# Mutating a minibinder against an Anaerolineae ester cyclase

The target was an ester cyclase from Anaerolineae, possibly a single domain of the protein: MSAEENKTLLRRYFDLFNRDWTAALKEYIADEELAHHIQFFETVFPNYQLVAEDMVAEGDKVVVRTRMHGRHQGSLMNIAPTGKEVTMPFMIIYRVANGKIIQHWLIADQMGLMQQIGAMPAPEALGE

The starting design was a 63-residue minibinder: NELYETIKSYAEEIKSLEDFKEKRELFFKMAKVYEENIEKEPEDMQREINIMALMVAFDLYMH

The two are predicted to dock like this:
Amino acid sequence: MSAEENKTLLRRYFDLFNRDWTAALKEYIADEELAHHIQFFETVFPNYQLVAEDMVAEGDKVVVRTRMHGRHQGSLMNIAPTGKEVTMPFMIIYRVANGKIIQHWLIADQMGLMQQIGAMPAPEALGE
Amino acid sequence: NELYETIKSYAEEIKSLEDFKEKRELFFKMAKVYEENIEKEPEDMQREINIMALMVAFDLYMH
Repeated sequence: MSAEENKTLLRRYFDLFNRDWTAALKEYIADEELAHHIQFFETVFPNYQLVAEDMVAEGDKVVVRTRMHGRHQGSLMNIAPTGKEVTMPFMIIYRVANGKIIQHWLIADQMGLMQQIGAMPAPEALGE
Repeated sequence: NELYETIKSYAEEIKSLEDFKEKRELFFKMAKVYEENIEKEPEDMQREINIMALMVAFDLYMH
């Protein structure tokens, strides 16, 4: 499939994910690890949203500069839900085949997320 | 601290594995030990253990 067709596939995936994540998993995800990633974060941030801020494709891969938006409404380890709205920027490479995401590579601002839910102090607070 | 060292041992073993399913199984065992014992710890120790456990979870699910 062409790079433009692969970008269109990812745009459709993001659109469905933001409307109905379980349907998005069923229709687009063949990567079991990504499915587990999504399921885990759905228990903590129900119905979290993904914004594709930039998208580059070549061959069977699509790179997305992404921002996650959610609300901390589920328990995360011993951290009770705080009700806080969170955002987490991340970069992800999707590999696609046969209309499905079959593999991924992800780097995210994990520390920033931990700071927003109160599991770690923010750098500005430490500096002050 | 016994809980801290136990969780750290799980974290190190999980990091050493290559297979996601094996990592996930150990993570669930670690999470069970954590849930059963974390509230018995002083608040400062809870914070340190929470950070370590969260890093394990994030490394497992965000790679």

The target site included helical residues (Glu32, Glu33, His36, His37, Phe40, Phe41, Gln110, Leu113, Met114, Ile117), strand residues (Met88, His104, Trp105, Leu106, Ala108) and loop residues (Leu76 through Ile79, Ala119, Met120). All structures and rankings here came from computation, with nothing measured at the bench.

The starting design, which could not be placed reliably on the target, served as the initial running best. Each candidate was built from the running best and compared with it.

## F20H

Binder Phe20, in helix 2, became histidine; without a reliable starting pose, it had no known partners. The ranking stayed about level, and the mutation was not kept. His20 touched and hydrogen-bonded to target Glu33, but that apparently was not enough to improve the interface.

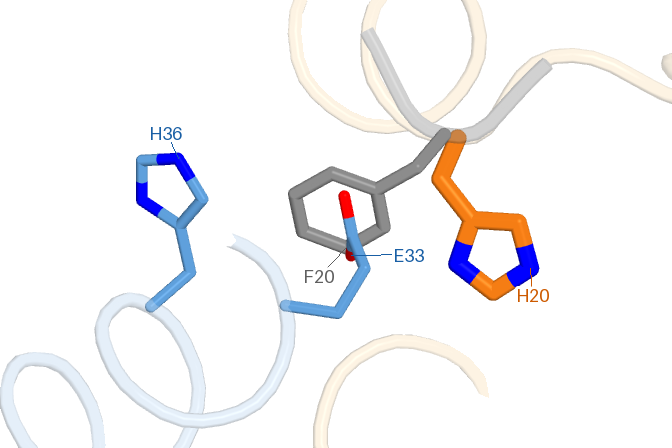
F20H beside target Glu33 and His36, with the old side chain gray, the new one orange and target residues blue. Each close-up shows one of several predicted models, with close polar atoms joined by dashes; only those that persist from model to model count as bonds in the text.

## F20Y

The same binder phenylalanine, still without assigned contacts, was changed to tyrosine. This candidate ranked far higher and became the running best. Tyr20 lay against target Glu33 and His36 and hydrogen-bonded to His36. Tyrosine differs from phenylalanine only by a hydroxyl, so a ring with a polar tip probably helped anchor the binder, reaching a partner that the shorter histidine had missed.

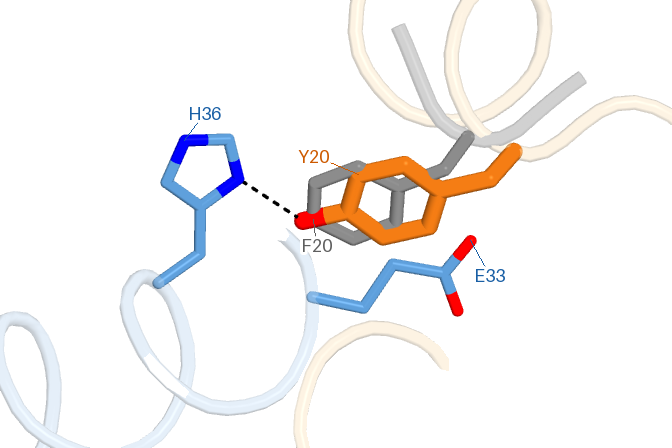
F20Y with target Glu33 and His36.

## R24K and F58Y

Binder Arg24, in helix 2, rested against target His36. Binder Phe58, in helix 3, sat among target Phe40, Phe41, Leu76, Gln110, Leu113 and Met114. With lysine and tyrosine in their respective places, the candidate ranked far lower and had no dependable pose. A hydroxyl may have been costly in that largely hydrophobic pocket, or lysine may have been a poor substitute beside His36; the pair could not separate these explanations.

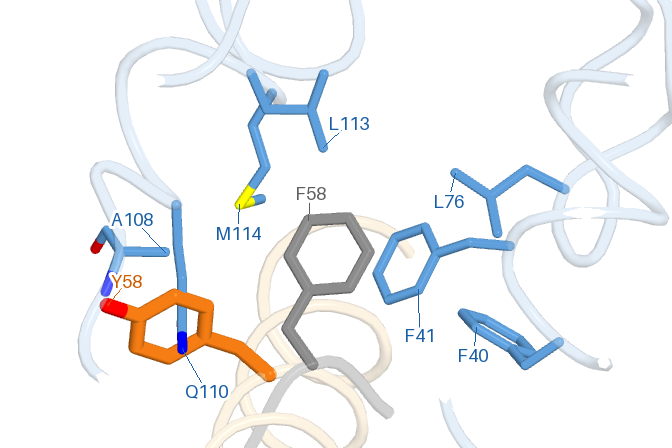
F58Y overlaid on the earlier pose, among target Phe40, Phe41, Leu76, Gln110, Leu113 and Met114.

## Y34F and L54V

In helix 2, binder Tyr34 touched target Met77 and Asn78 and hydrogen-bonded to the Asn78 backbone. In helix 3, binder Leu54 contacted target Leu76, Met77, Ile79 and Met114. Trimming them to phenylalanine and valine gave a higher rank, and both mutations were carried forward.

Phe34 kept its neighbors without the hydrogen bond, while Val54 kept all but Ile79. Binder Asn50 now bonded to the target Asn78 backbone and binder Ala57 met target Phe40, although binder Ile51 left target Met114. The smaller side chains may have let helix 3 settle more snugly, but neither mutation could be credited alone.

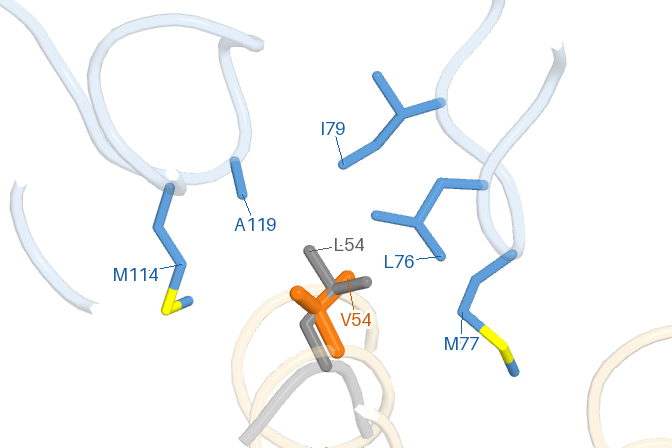
L54V with target Leu76, Met77, Ile79, Met114 and Ala119.

## Q46E

Binder Gln46, in helix 3, hydrogen-bonded to target Asn78 and was replaced with glutamate. The result ranked far lower, with no trustworthy placement on the target. Glutamate keeps the shape of glutamine but is negatively charged and cannot normally donate a hydrogen bond, which may have suited this loop poorly.

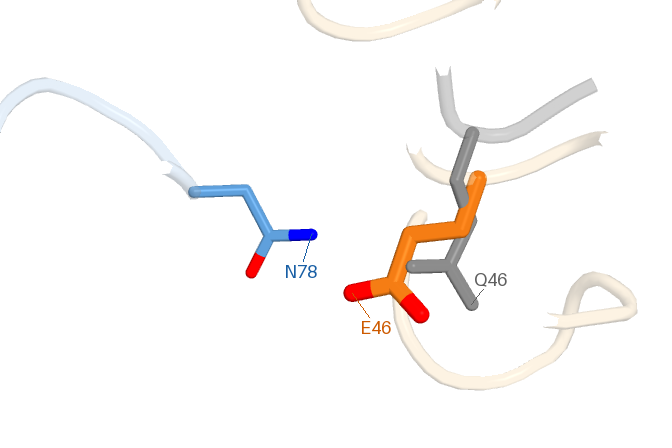
Q46E overlaid on the earlier pose, beside target Asn78.

## A57L and Y61N

Both binder positions lay in helix 3. Ala57 touched target Phe40, while Tyr61 lay against target His36, His37 and Phe40 and made a backbone hydrogen bond to His37. Leucine and asparagine here sent the candidate far down the ranking.

Leu57 added target Met77. Asn61 bonded to target His37 and touched Phe40 and Phe41, but no longer reached His36. Binder Arg24 also lost His36, and binder Tyr20 lost its bond to it while gaining contact with His37. That disruption around His36 was a plausible cause, whether it came from the missing ring, the added bulk or both.

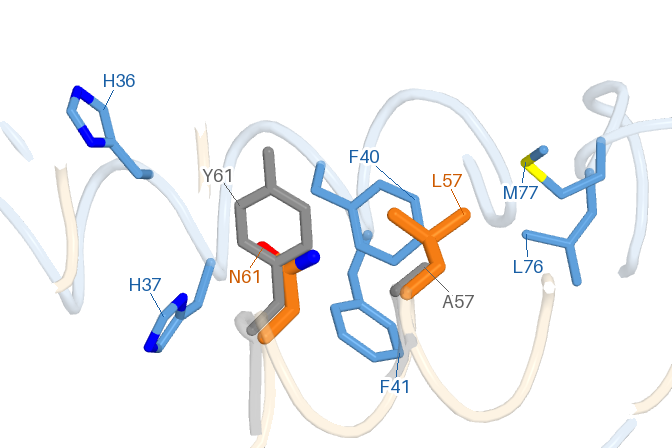
A57L and Y61N with target His36, His37, Phe40, Phe41, Leu76 and Met77.

## R47E

Binder Arg47, in helix 3, had no persistent partner on the target and was switched to glutamate. The ranking hardly moved, so arginine stayed. Glu47 found no lasting contact either, suggesting that the target was largely indifferent to charge at this position.

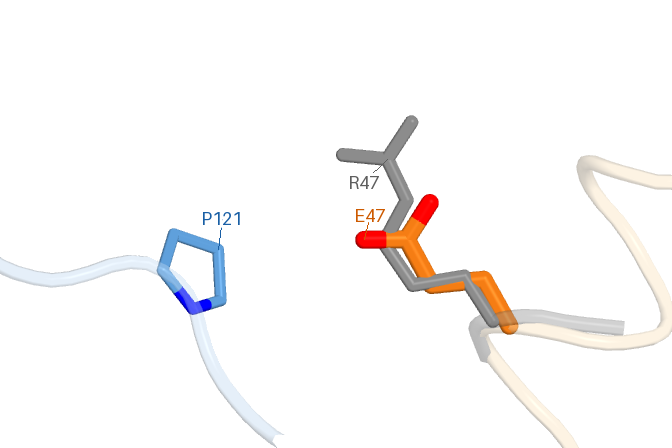
R47E with target Pro121.

## D59Y

This mutation put tyrosine in place of binder Asp59, a helix 3 residue that only grazed target Gln110. It ranked far lower. Tyr59 made no consistent contact, and binder Met62 traded target Leu106 for Ala108. Hydrogen bonds from binder Arg24 to target His36 and from binder Gln46 to target Asn78 disappeared. The ring may have shifted the binder without offering anything in return.

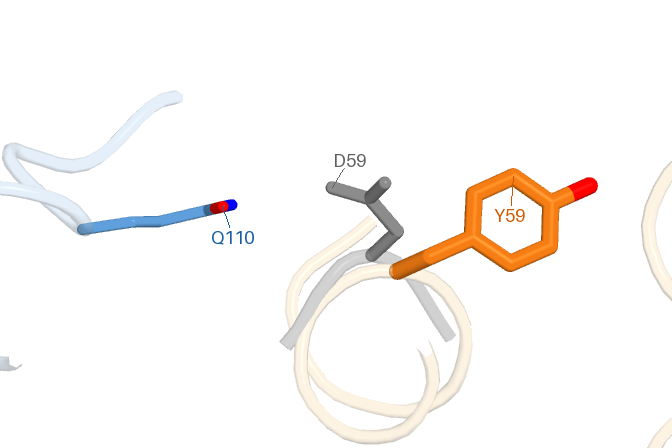
D59Y beside target Gln110.

## F27M

Binder Phe27, in helix 2, brushed target Met77 and was changed to methionine. A far lower rank followed. Met27 had no regular target partner, binder Tyr20 stopped packing against target His36, and binder His63 lost its hydrogen bond to target Glu33. With so little direct contact at stake, the ring may have mattered mainly for supporting the binder's own helices.

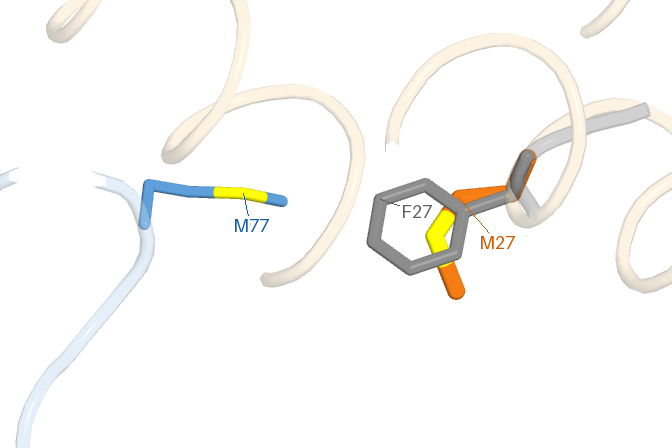
F27M beside target Met77.

## V54A

Binder Val54, nestled against target Leu76, Met77 and Met114, was shortened to alanine. The candidate ranked lower. Ala54 lost Met77, binder Gln46 and Asn50 lost their hydrogen bonds to target Asn78, and binder Tyr20 no longer packed against target His36. New contacts from binder Phe27 to target Met77 and binder Ile51 to target Ala119 did not compensate. A methyl group was probably too small for this hydrophobic patch.

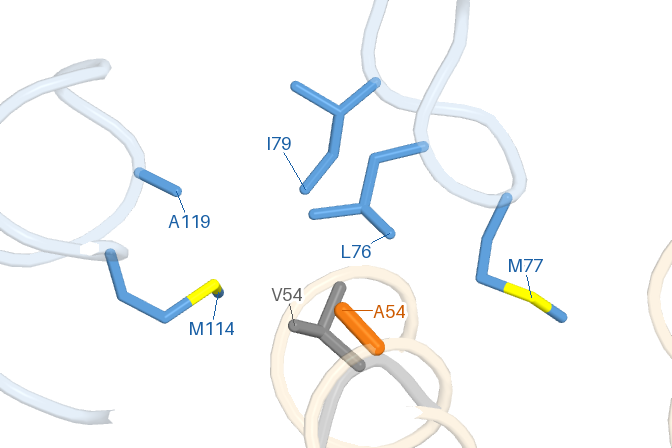
V54A with target Leu76, Met77, Ile79, Met114 and Ala119.

## M62F

Binder Met62, in the C-terminal loop, reached target Phe41, Met88, Leu106 and Gln110. Substituting phenylalanine ranked far lower. Phe62 kept those partners and added target His37 and Ala108, while binder Gln46 lost its bond to target Asn78. The contacts alone did not explain the drop, though a rigid ring may have fitted less comfortably than flexible methionine.

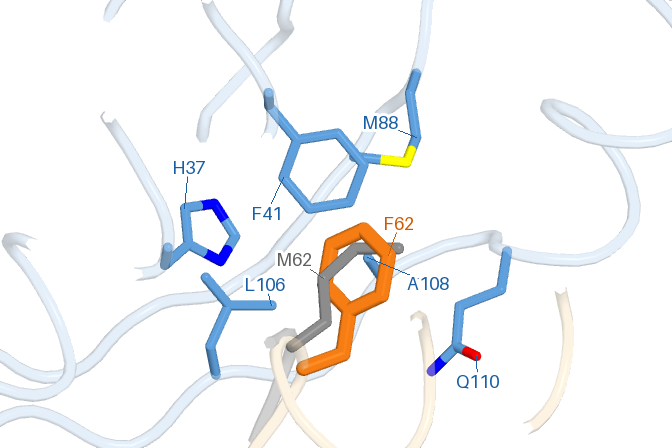
M62F among target His37, Phe41, Met88, Leu106, Ala108 and Gln110.

## Y20L and E39R

Binder Tyr20, which touched target Glu33 and bonded to His36, became leucine. Binder Glu39, also in helix 2 and only skimming target Asn78, became arginine. Together they ranked far lower. Leu20 retained just Glu33, Arg39 remained marginal, and binder Met62 picked up target His37. Losing the link to His36 would fit the earlier results at position 20, but the charge reversal could also have contributed.

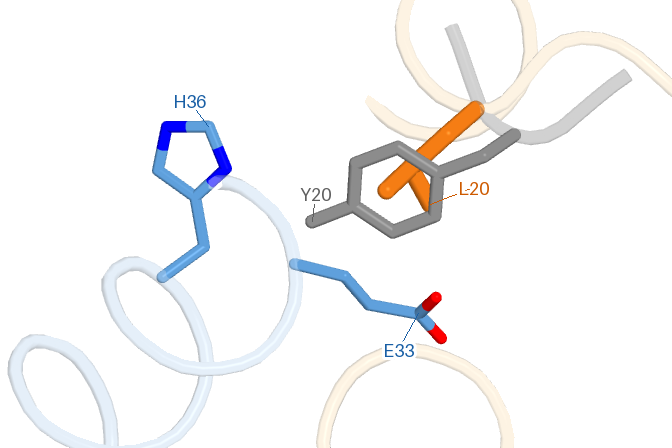
Y20L with target Glu33 and His36.

## M62E

Glutamate was placed at binder Met62, whose partners were target Phe41, Met88, Leu106 and Gln110. The candidate fell to a far lower rank and could not be positioned with confidence. Burying a carboxylate among mostly nonpolar residues was probably costly. Taken with M62F, this suggested a need for both hydrophobicity and a suitable shape.

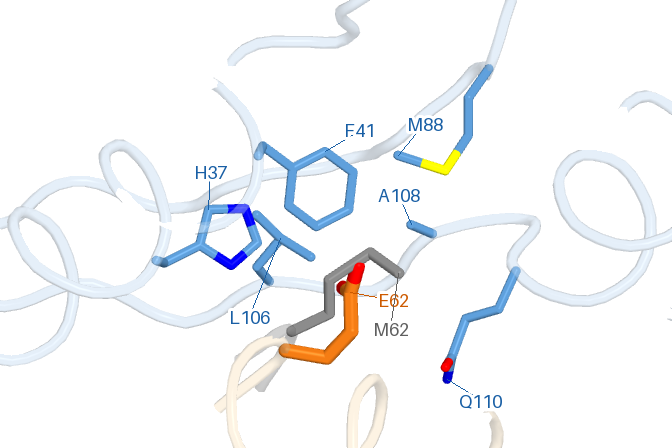
M62E among target His37, Phe41, Met88, Leu106, Ala108 and Gln110.

## F58W

Binder Phe58, then in contact with target Phe41, Leu76, Gln110, Leu113 and Met114, was enlarged to tryptophan. This ranked far lower, and no convincing pose emerged. Although tryptophan is also aromatic, its fused rings were probably too bulky for the pocket.

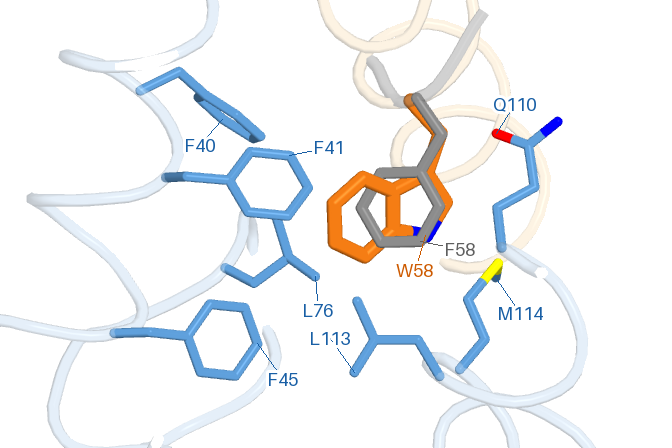
F58W among target Phe40, Phe41, Phe45, Leu76, Gln110, Leu113 and Met114.

## N50R

Binder Asn50, in helix 3, touched target Asn78 and hydrogen-bonded to its backbone. With arginine there, the candidate ranked higher and took over as the running best.

Arg50 also lay against Asn78 and bonded to it, now through the target's side chain. Arginine's reach and hydrogen-bond donors may have suited this loop better. Binder Gln46 lost its own bond to Asn78, so that bond was apparently dispensable here, and its loss alone may not have explained Q46E.

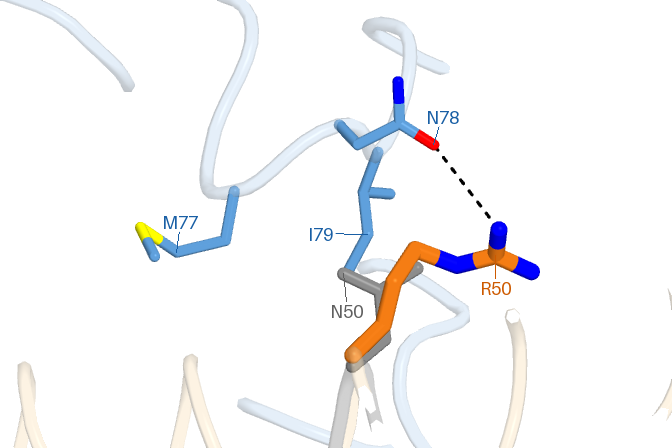
N50R with target Met77, Asn78 and Ile79.

## M30Q and E39Q

In helix 2, binder Met30 made only glancing contact with target Met77, as binder Glu39 did with target Asn78. Both became glutamine. The pair ranked far lower and left the binding pose unresolved. Such faint contacts did not account for the result; an effect on the binder's own fold was possible, from either mutation.

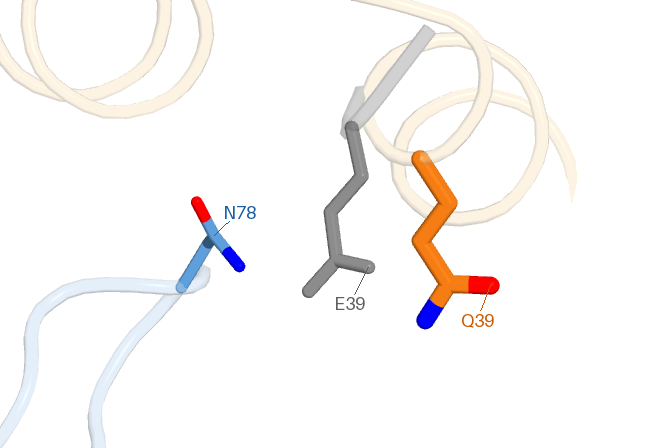
E39Q overlaid on the earlier pose, beside target Asn78.

## A53V

Binder Ala53, in helix 3, sat against target Met77 and was replaced with valine. The ranking went down. Val53 still touched Met77, which binder Phe27 now contacted too. Binder Arg50 shifted its packing from target Asn78 to Ile79, while binder Val54 and Ala57 lost target Leu76 and Phe40, respectively. The branched side chain may have nudged the helix out of its close fit.

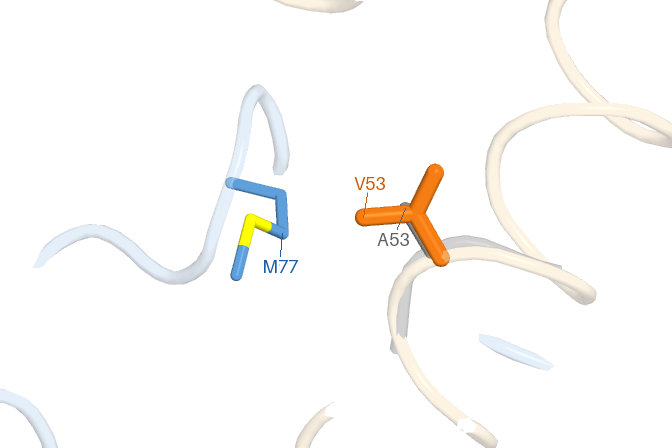
A53V beside target Met77.

## F58R

Arginine replaced binder Phe58, which was surrounded by target Phe40, Phe41, Leu76, Gln110, Leu113 and Met114. The candidate ranked far lower and lacked a credible pose. A charged group was probably unwelcome in this greasy pocket. Every substitute tried at position 58 was larger or more polar than phenylalanine, pointing to a tight, nonpolar fit, although tyrosine was never tested alone.

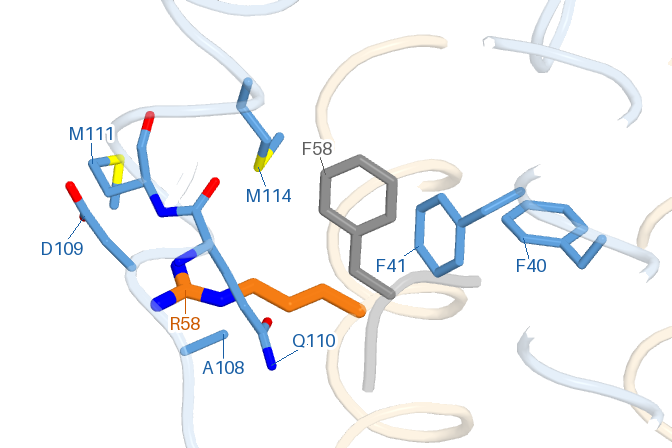
F58R overlaid on the earlier pose, with target Phe40, Phe41, Ala108, Asp109, Gln110, Met111 and Met114.

## H63Q

The binder's C-terminal His63 touched and hydrogen-bonded to target Glu33, while its backbone bonded to target His104 and the Leu106 backbone. Glutamine left the rank essentially unchanged and was not adopted. Gln63 retained only the backbone bond to His104, suggesting that the Glu33 and Leu106 interactions added little.

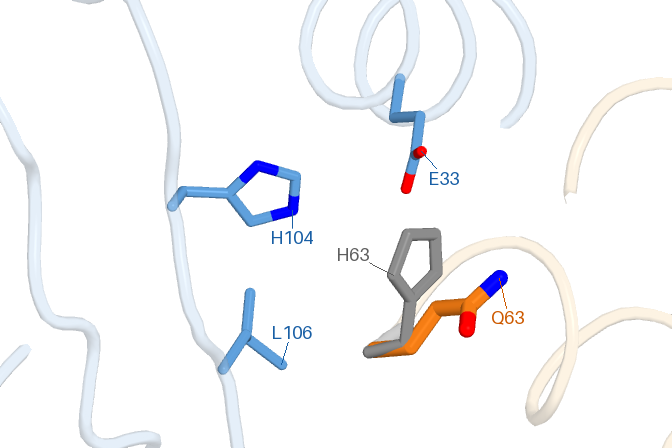
H63Q with target Glu33, His104 and Leu106.

## The best design

The overall best combined F20Y, Y34F, L54V and N50R. It ranked far higher than the start and had a confidently predicted interface.

Its sequence was: NELYETIKSYAEEIKSLEDYKEKRELFFKMAKVFEENIEKEPEDMQREIRIMAVMVAFDLYMH

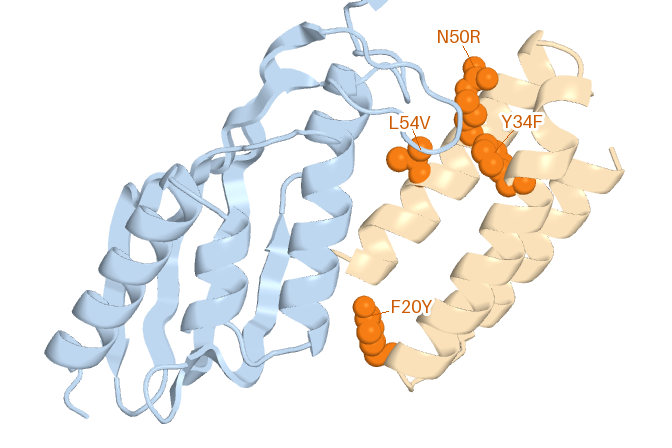
The final complex, with the target pale blue, the binder pale orange and side chains that differ from the start as orange spheres.

## What the predictions favor against this target

At the center, the predictions favored nonpolar side chains of the right size. Binder Phe58 filled the pocket around target Phe40, Phe41, Leu76, Leu113 and Met114, and flexible binder Met62 reached target Met88 and Leu106. Bulkier rings or charges at either position ranked far lower.

Around target His36, they favored tyrosine at binder position 20, offering both a ring and a hydrogen bond. Binder Arg24 and Tyr61 shared that patch and looked worth keeping, though each was changed only alongside another mutation.

Along the target loop from Leu76 to Asn78, they favored alanine at binder position 53, a medium-sized hydrophobic residue such as valine at 54, and arginine at 50 to bond with Asn78. Phenylalanine at 34 belonged to the same arrangement, with its benefit inseparable from that of Val54.

Binder positions 47 and 63 tolerated the substitutions tried. Sparse contact did not guarantee such freedom, however: the predictions argued against methionine at 27, tyrosine at 59, glutamate at 46, and paired glutamines at 30 and 39. Overall, they favored a closely fitted hydrophobic center, flanked by hydrogen bonds to target His36 and Asn78.